Engineer: A methionine lies amid the helical face we are aiming at, in a DUF357 domain-containing protein from a Micrarchaeota archaeon. Our binder is an antibody Fv, numbered sequentially along each chain.

Target: MQKSRAEKSLKKLYSRIDDSKSLGHHSRYPDVFNLAMQYAGDAAYYFKKEDYFSSFGCSDYAYGLLDALLILEGKKGDFPE

Starting design: VH: DVQLQESGPSLVKPSQTLSLTCSVTGDSIELGQWSWIRKFPGNRLEYMGYVFLKWFAYYNPSLKSRISITRDTSKNQYYLDLNSVTTEDTATYYCANGFLEYWGQGTLVTVSA VL: DIVLTQSPATLSVTPGNSVSLSCRASQSVSNKLHWYQQKSHESPRLLIKAASERVSGIPSRFSGSGSGTDFTLSINSVETEDFGMYFCQQSLNLPYTFGGGTKLEIK

Structure prediction before any mutation:
């Protein structure tokens, strides 16, 4: 179901946001982190509008931005998906 | 639908903290970004920042160190604190959702001795 | 910060005529440009989002166009309730910024 997939993606995203914060990425990479937060906000907006396709796209993009920060710092393996 | 309403004092003395509350109905503030904007005399609008999740907030660098935006999901309210105000902080203060689609009615705050 | 410059500062029009309001960005904002109306003693009202998408409930006489740095809000056959302030706002980069506004007034 589109709603169920969008919910799962949001949950994954929120967990990754916590991971990224725990590493101080919001201070060290403010431009990338702030962009991820913008897309996370968009994902929540589209979810509330029942536009689950757009919600999923926004949350997946935000997740990718934060995942890239983990990769750059060699931390990807420390925070499973 | 979503409704937002600002509340707080209309007069604040210089050097004090301006504190406002936004009460939200029709949507939960647990998800999404929740913003504060102000409009100065002369029609200049300034985006102040937002709160997102339990712990994240973005603040306009122009207000750095003076601004705090927080929330209480049990009351479905979020808050603005602006420290060390001067007369230059006299403005109409608005709360709004993250897309700035839904706005409160605005509250005029005058900073005067 | 991205600077949005609106022109003209004031636009006087006779009801029934059509007008265009300009917003120029200091750098590309893609389509992340939005238009608001604010009447006296009211909060801003979102008219157009993403440069050209009219918000539900907004009369069809309002339309938006442009991308990148140059944007236009058009009002066909201005009605008396349309007088007030109009602001553009960009959401590409934080902090979000607003134009200085155009006052639409009766001629």
């Amino acid at each position: 179901m589109q709603k169920s997939r969008a919910e799962k993606s949001l949950k994954k995203l929120y967990s990754r946001i916590d991971d990224s914060k725990s590493l101080g990425h919001h201070s060290r990479y403010p431009d990338v982190f702030n962009l991820a937060m913008q897309y996370a906000g968009d994902a929540a907006y589209y979810f509330k509008k029942e536009d689950y396709f757009s919600s999923f796209g926004c949350s997946d993009y935000a997740y990718g931005l934060l995942d890239a920060l983990l990769i750059l710092e060699g931390k990807k393996g420390d925070f499973p998906e | 639908d979503v409704q937002l309403q600002e509340s707080g004092p209309s007069l604040v003395k210089p050097s004090q903290t301006l504190s406002l509350t936004c009460s939200v109905t029709g949507d939960s503030i647990e998800l999404g970004q929740w913003s504060w904007i102000r409009k100065f005399p002369g029609n200049r609008l300034e985006y102040m920042g937002y709160v997102f999740l339990k712990w994240f907030a973005y603040y306009n660098p122009s207000l750095k160190s003076r601004i705090s935006i927080t929330r209480d999901t049990s009351k479905n309210q979020y808050y603005l604190d602006l420290n060390s105000v001067t007369t230059e902080d006299t403005a109409t203060y608005y709360c709004a959702n993250g897309f700035l689609e839904y706005w409160g009615q605005g509250t005029l705050v005058t900073v005067s001795a | 910060d991205i600077v949005l410059t609106q022109s003209p500062a004031t636009l006087s029009v006779t009801p029934g005529n059509s007008v265009s309001l300009s917003c120029r960005a200091s750098q590309s904002v893609s389509n992340k440009l939005h238009w608001y109306q604010q009447k006296s003693h009211e909060s801003p009202r979102l008219l157009i989002k993403a440069a050209s998408e009219r918000v539900s409930g907004i009369p069809s006489r309002f339309s938006g166009s442009g991308s990148g740095t140059d944007f236009t809000l058009s009002i066909n056959s201005v009605e008396t309730e349309d007088f007030g302030m109009y602001f553009c706002q960009q959401s590409l980069n934080l902090p979000y910024t607003f134009g200085g506004g155009t006052k639409l007034e009766i001629k």

Analyst: That is the target's Met37. Every structure and outcome here is a prediction, with no measured affinity behind it.

Engineer: The first variant takes heavy-chain phenylalanine 56 to tyrosine and glutamate 101 to aspartate. Phe56 touches the target's Phe33 and Met37; Glu101 engages its Tyr45 and Lys49. Does the modelled complex tighten or loosen?

Analyst: Neither, so both edits are dropped. Tyr56 adds a hydrogen bond to the target's Asn34. The shorter Asp101 keeps the hydrogen bond and salt bridge but stops resting against Tyr45.

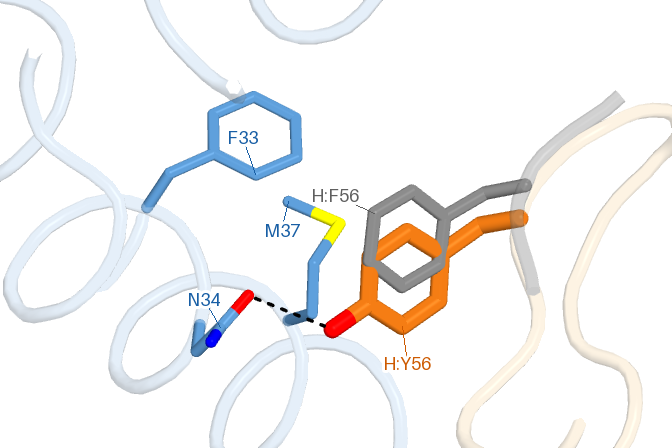
Heavy-chain phenylalanine 56 to tyrosine, old side chain gray and new orange, with target Phe33, Asn34 and Met37 in blue. In every panel, a dashed line is a polar contact in that particular model; the text goes by what most predictions agree on, which may be fewer bonds.

Engineer: Heavy-chain Trp55 contacts the target's Ile17, Lys21 and Phe33 and hydrogen-bonds to Asp18. Does tryptophan 55 to tyrosine reduce predicted binding?

Analyst: Yes, sharply. No reliable bound arrangement emerges. Tyrosine probably cannot match the indole's combination of broad surface and well-placed donor.

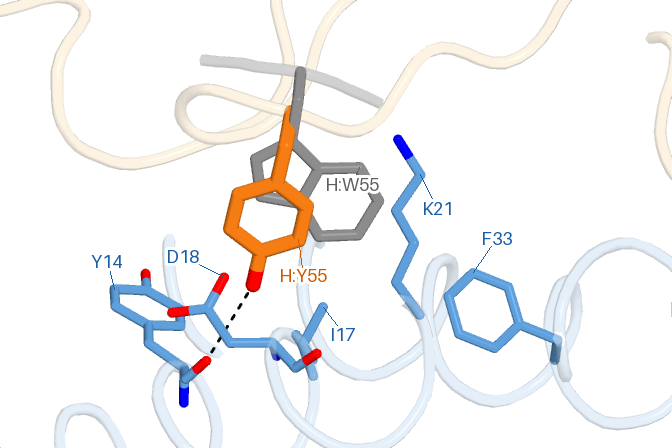
Heavy-chain tryptophan 55 to tyrosine, with target Ile17, Asp18, Lys21 and Phe33.

Engineer: Heavy-chain Tyr58 only grazes the target's Asn34. Tell me whether tyrosine 58 to arginine beats the best design so far.

Analyst: Predicted binding looks about equal. Arginine lies against Asn34, but heavy-chain Tyr50 and light-chain Leu94 lose contacts with the target's Gln38, perhaps offsetting that.

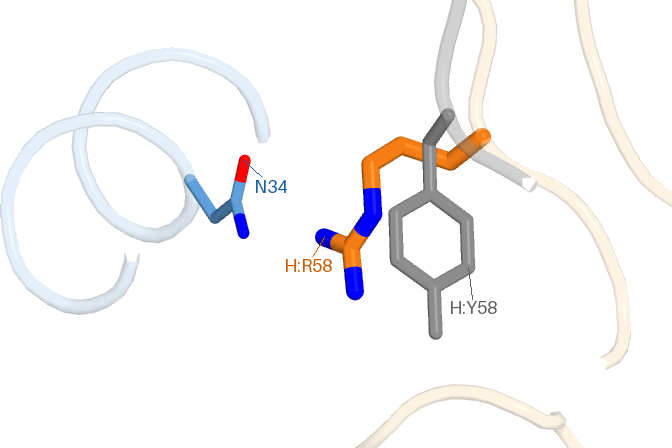
Heavy-chain tyrosine 58 to arginine, with target Asn34.

Engineer: I'm considering heavy-chain aspartate 27 to glutamate. Asp27 leans on the target's Lys48 and forms a salt bridge there. What happens?

Analyst: Computed binding stays put. Glutamate keeps both interactions; the flexible lysine presumably accommodates either length.

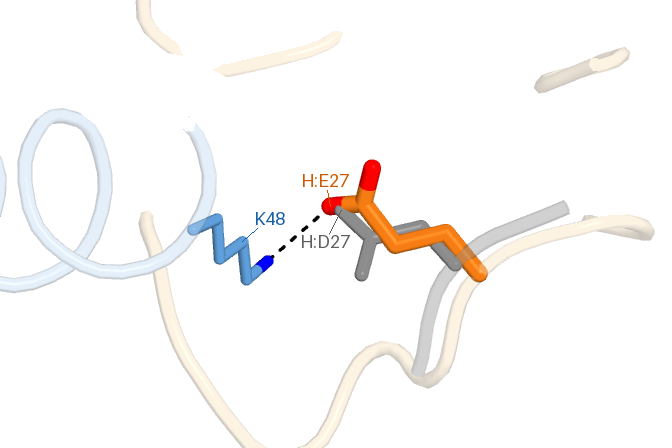
Heavy-chain aspartate 27 to glutamate, with target Lys48.

Engineer: Heavy-chain Leu53 rests against the target's Tyr14 and Ile17. Does leucine 53 to tyrosine tighten or loosen the modelled complex?

Analyst: It tightens it, making this the best design so far. Tyrosine keeps both contacts and hydrogen-bonds to the target's Asp18, so a polar-tipped ring seems to suit this greasy patch with its acidic edge.

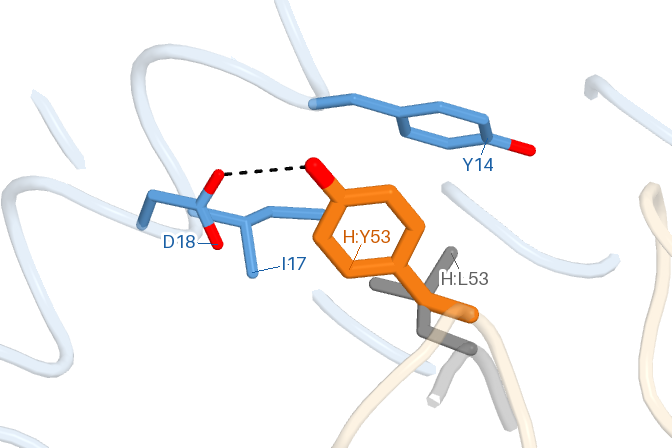
Heavy-chain leucine 53 to tyrosine, with target Tyr14, Ile17 and Asp18.

Engineer: Heavy-chain Phe56 now touches the target's His26 as well as Phe33 and Met37. Does phenylalanine 56 to tyrosine alone reduce binding?

Analyst: No, predicted binding holds. Tyrosine gains the Asn34 hydrogen bond and loses His26, apparently an even trade. Phe56 stays.

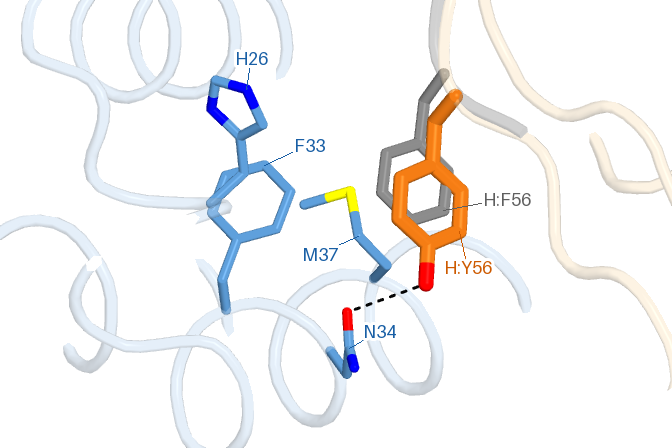
Heavy-chain phenylalanine 56 to tyrosine, with target His26, Phe33, Asn34 and Met37.

Engineer: Heavy-chain Tyr53 spans the target's Tyr14, Ile17 and Asp18. Is tyrosine 53 to methionine better or worse?

Analyst: Worse, by prediction. Methionine retains the hydrophobic contacts but, like leucine, misses Asp18, which likely explains the drop.

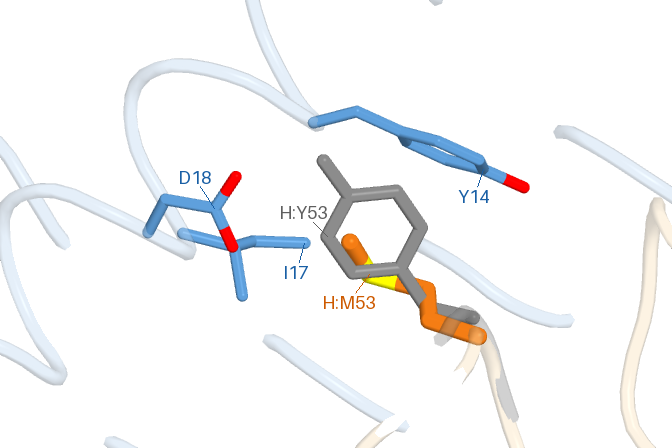
Heavy-chain tyrosine 53 to methionine, with target Tyr14, Ile17 and Asp18.

Engineer: Heavy-chain Gly32 just brushes the target's Tyr14 and Ala44. What happens with glycine 32 to leucine?

Analyst: Predicted binding increases, and we carry it forward. Leucine settles against Ala44, probably filling space above that small residue, although heavy-chain Ser28 and Leu31 lose backbone hydrogen bonds to the target's Lys48.

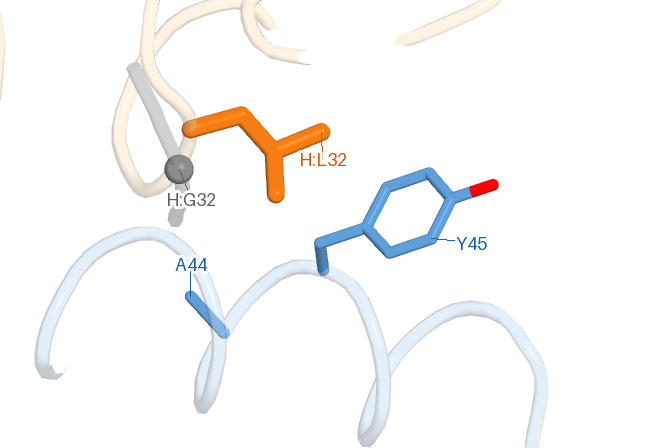
Heavy-chain glycine 32 to leucine, with target Ala44 and Tyr45.

Engineer: Heavy-chain Gln33 lies over the target's Gly41 and hydrogen-bonds to its Met37 backbone. Does glutamine 33 to arginine tighten or loosen things?

Analyst: Neither; the modelled complex is about as stable. Arginine bonds to the target's Gln38 backbone instead and forms a salt bridge with Asp42. Heavy-chain Phe99 and Tyr102 lose contacts, possibly cancelling the benefit.

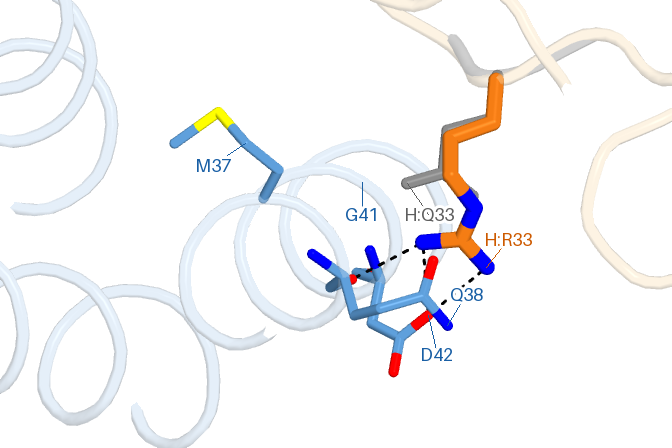
Heavy-chain glutamine 33 to arginine, with target Met37, Gln38, Gly41 and Asp42.

Engineer: Heavy-chain Gly98 makes no lasting target contact. Does glycine 98 to tyrosine reduce predicted binding?

Analyst: Yes, greatly. Tyrosine hydrogen-bonds to the target's Asp42 and Gln38 backbone, but heavy-chain Phe99 loses Asp42 and Tyr46, and Tyr102 loses Lys49. The bulk may distort the loop.

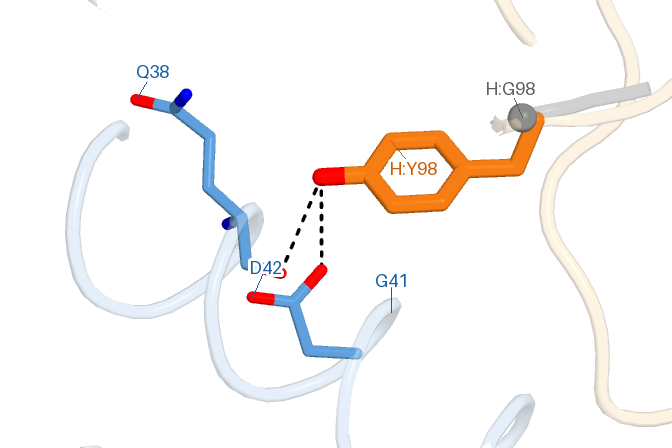
Heavy-chain glycine 98 to tyrosine, with target Gln38, Gly41 and Asp42.

Engineer: Take heavy-chain phenylalanine 52 to isoleucine with glutamate 101 to aspartate. Phe52 covers the target's Met37, Ala40 and Gly41; Glu101 touches and hydrogen-bonds to its Tyr45. Better or worse?

Analyst: The prediction is worse. Ile52 reaches only Ala40, Asp101 keeps only the hydrogen bond, and heavy-chain Gln33 loses its contacts. I suspect the missing ring, but this variant cannot separate the edits.

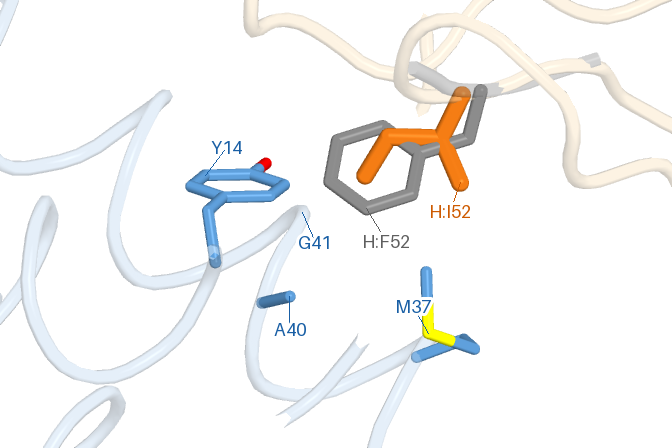
Heavy-chain phenylalanine 52 to isoleucine, with target Met37, Ala40 and Gly41.

Engineer: Suppose heavy-chain tyrosine 53 goes to serine, replacing the ring beside the target's Tyr14, Ile17 and Asp18. What happens?

Analyst: Computed binding falls steeply. Serine holds no steady contact, and heavy-chain Trp55 rearranges. A hydroxyl seems useless here without the ring's reach and surface.

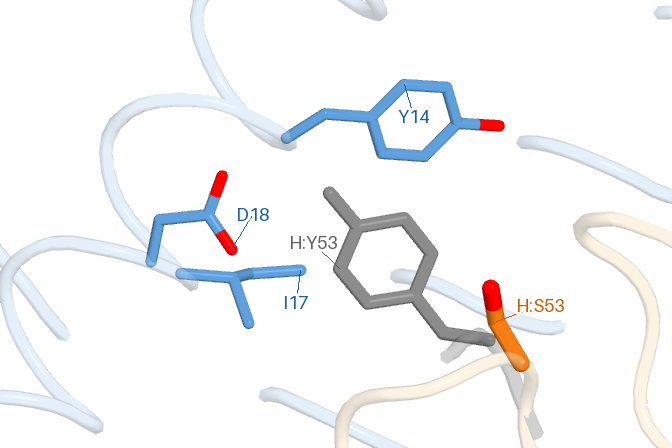
Heavy-chain tyrosine 53 to serine, with target Tyr14, Ile17 and Asp18.

Engineer: Heavy-chain Asp27 now has only its salt bridge to the target's Lys48. Does aspartate 27 to glutamate tighten or loosen this complex?

Analyst: Neither, in the model. Glutamate keeps the bridge and also lies along the lysine, evidently adding little.

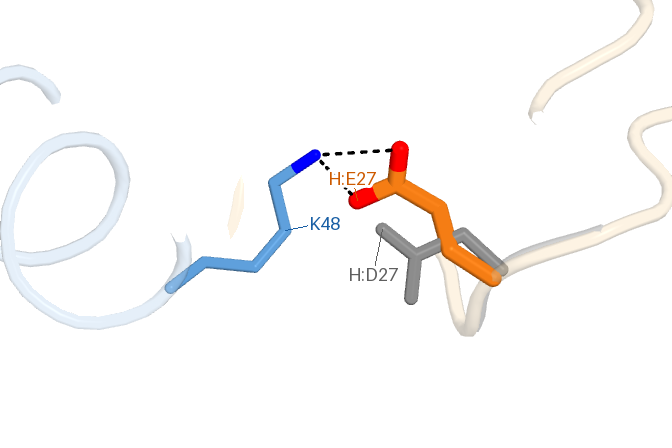
Heavy-chain aspartate 27 to glutamate, with target Lys48.

Engineer: Does heavy-chain aspartate 27 to tryptophan, replacing that bridging acid, reduce binding?

Analyst: No, it is predicted to hold. The indole rests against the target's Lys48 and Lys49, perhaps compensating for the lost charge. Asp27 stays.

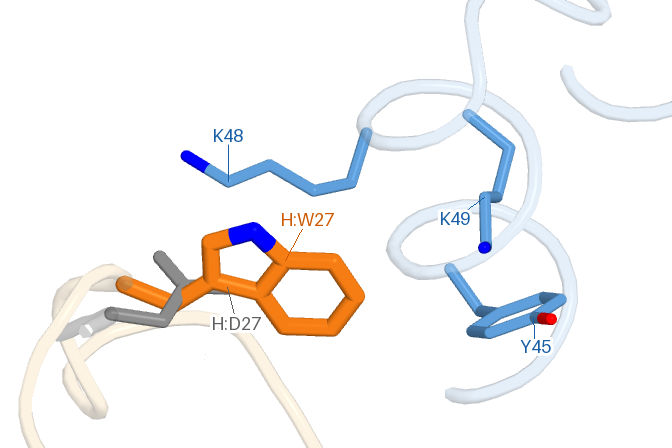
Heavy-chain aspartate 27 to tryptophan, with target Tyr45, Lys48 and Lys49.

Engineer: Back to heavy-chain Gln33, at the target's Met37 backbone and Gly41. Is glutamine 33 to histidine better or worse?

Analyst: About equal, as computed. Histidine preserves both interactions and touches the target's Gln38, so it seems to do much the same job.

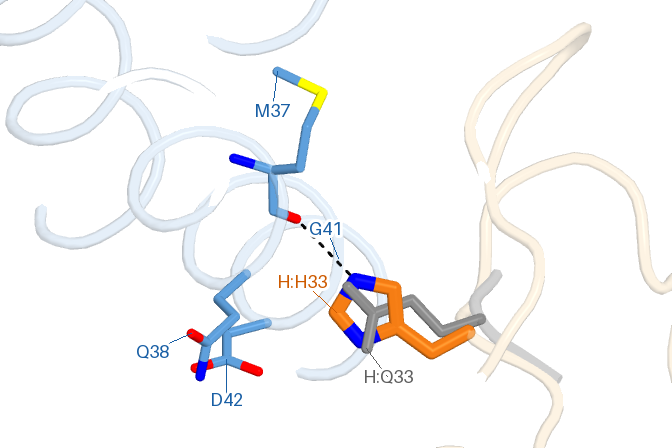
Heavy-chain glutamine 33 to histidine, with target Met37, Gln38 and Gly41.

Engineer: Consider heavy-chain phenylalanine 99 to tyrosine plus leucine 100 to phenylalanine. Phe99 touches the target's Asp42, Tyr45 and Tyr46; Leu100 has no steady target contact. What happens?

Analyst: Predicted binding increases, and both edits are kept. Tyr99 gives up Tyr46 but hydrogen-bonds to Asp42, while Phe100 stays off the target. The new bond may help, but neither edit is tested alone.

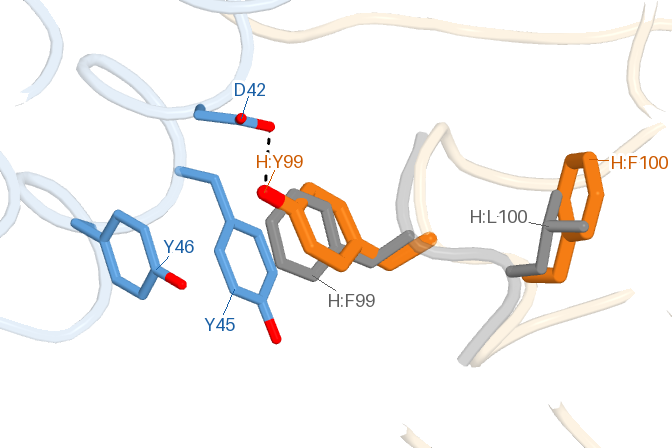
Heavy-chain phenylalanine 99 to tyrosine and leucine 100 to phenylalanine, with target Asp42, Tyr45 and Tyr46.

Engineer: Heavy-chain Phe52 still covers the target's Met37, Ala40 and Gly41. Does phenylalanine 52 to serine tighten or loosen the modelled complex?

Analyst: It loosens it drastically, leaving no dependable placement on the target. Alanine and glycine make a flat stretch of helix that probably needs a broad ring over it.

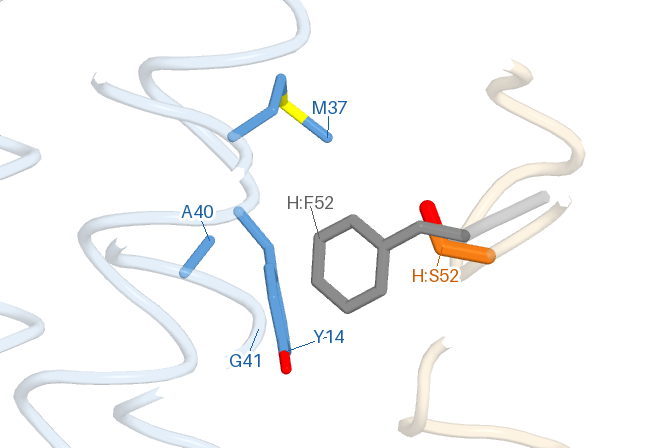
Heavy-chain phenylalanine 52 to serine, with target Met37, Ala40 and Gly41.

Engineer: Heavy-chain Leu32 sits against the target's Ala44. Does leucine 32 to glycine reduce predicted binding?

Analyst: Yes. Glycine scarcely reaches Ala44. The backbone hydrogen bonds to the target's Lys48 return, but seem worth less than leucine's packing.

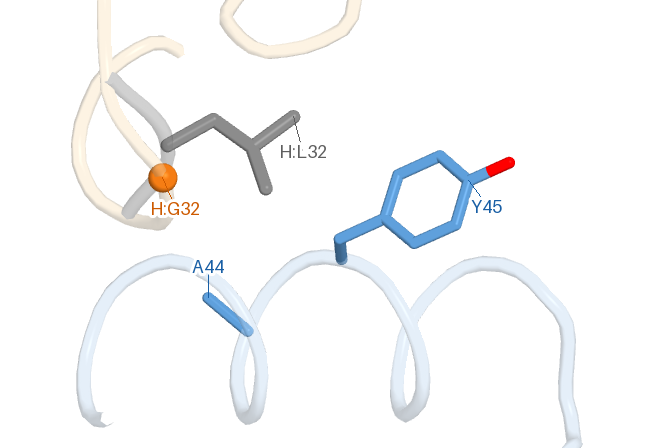
Heavy-chain leucine 32 to glycine, with target Ala44 and Tyr45.

Engineer: Which design is best overall?

Analyst: The one with heavy-chain Leu32, Tyr53, Tyr99 and Phe100. It is predicted to bind far better than the start, with a confidently modelled interface.

Final design: VH: DVQLQESGPSLVKPSQTLSLTCSVTGDSIELLQWSWIRKFPGNRLEYMGYVFYKWFAYYNPSLKSRISITRDTSKNQYYLDLNSVTTEDTATYYCANGYFEYWGQGTLVTVSA VL: DIVLTQSPATLSVTPGNSVSLSCRASQSVSNKLHWYQQKSHESPRLLIKAASERVSGIPSRFSGSGSGTDFTLSINSVETEDFGMYFCQQSLNLPYTFGGGTKLEIK

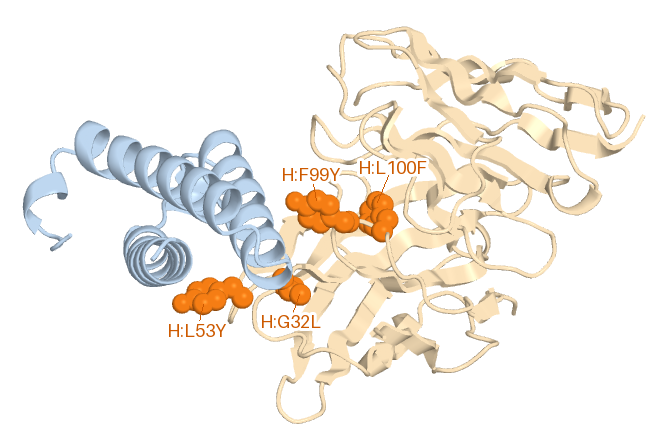
The final complex, target pale blue and binder pale orange, with side chains that differ from the start as orange spheres.

Engineer: What does this target want from a binder?

Analyst: The predictions favor heavy-chain aromatics: Phe52 over the target's Met37, Ala40 and Gly41, with Tyr53 and Trp55 covering its Ile17 patch and hydrogen-bonding to Asp18. They also favor heavy-chain Leu32 against the target's Ala44, and Tyr99 at its Asp42, paired with Phe100. Light-chain Leu94 and Tyr96 meet the target's Gln38, though neither is varied.

Heavy-chain positions 27, 33, 56 and 58 tolerate the substitutions tried, without predicted gain. The models argue against shrinking 32, 52, 53 or 55, and against crowding Gly98 with a ring, even one that makes new hydrogen bonds.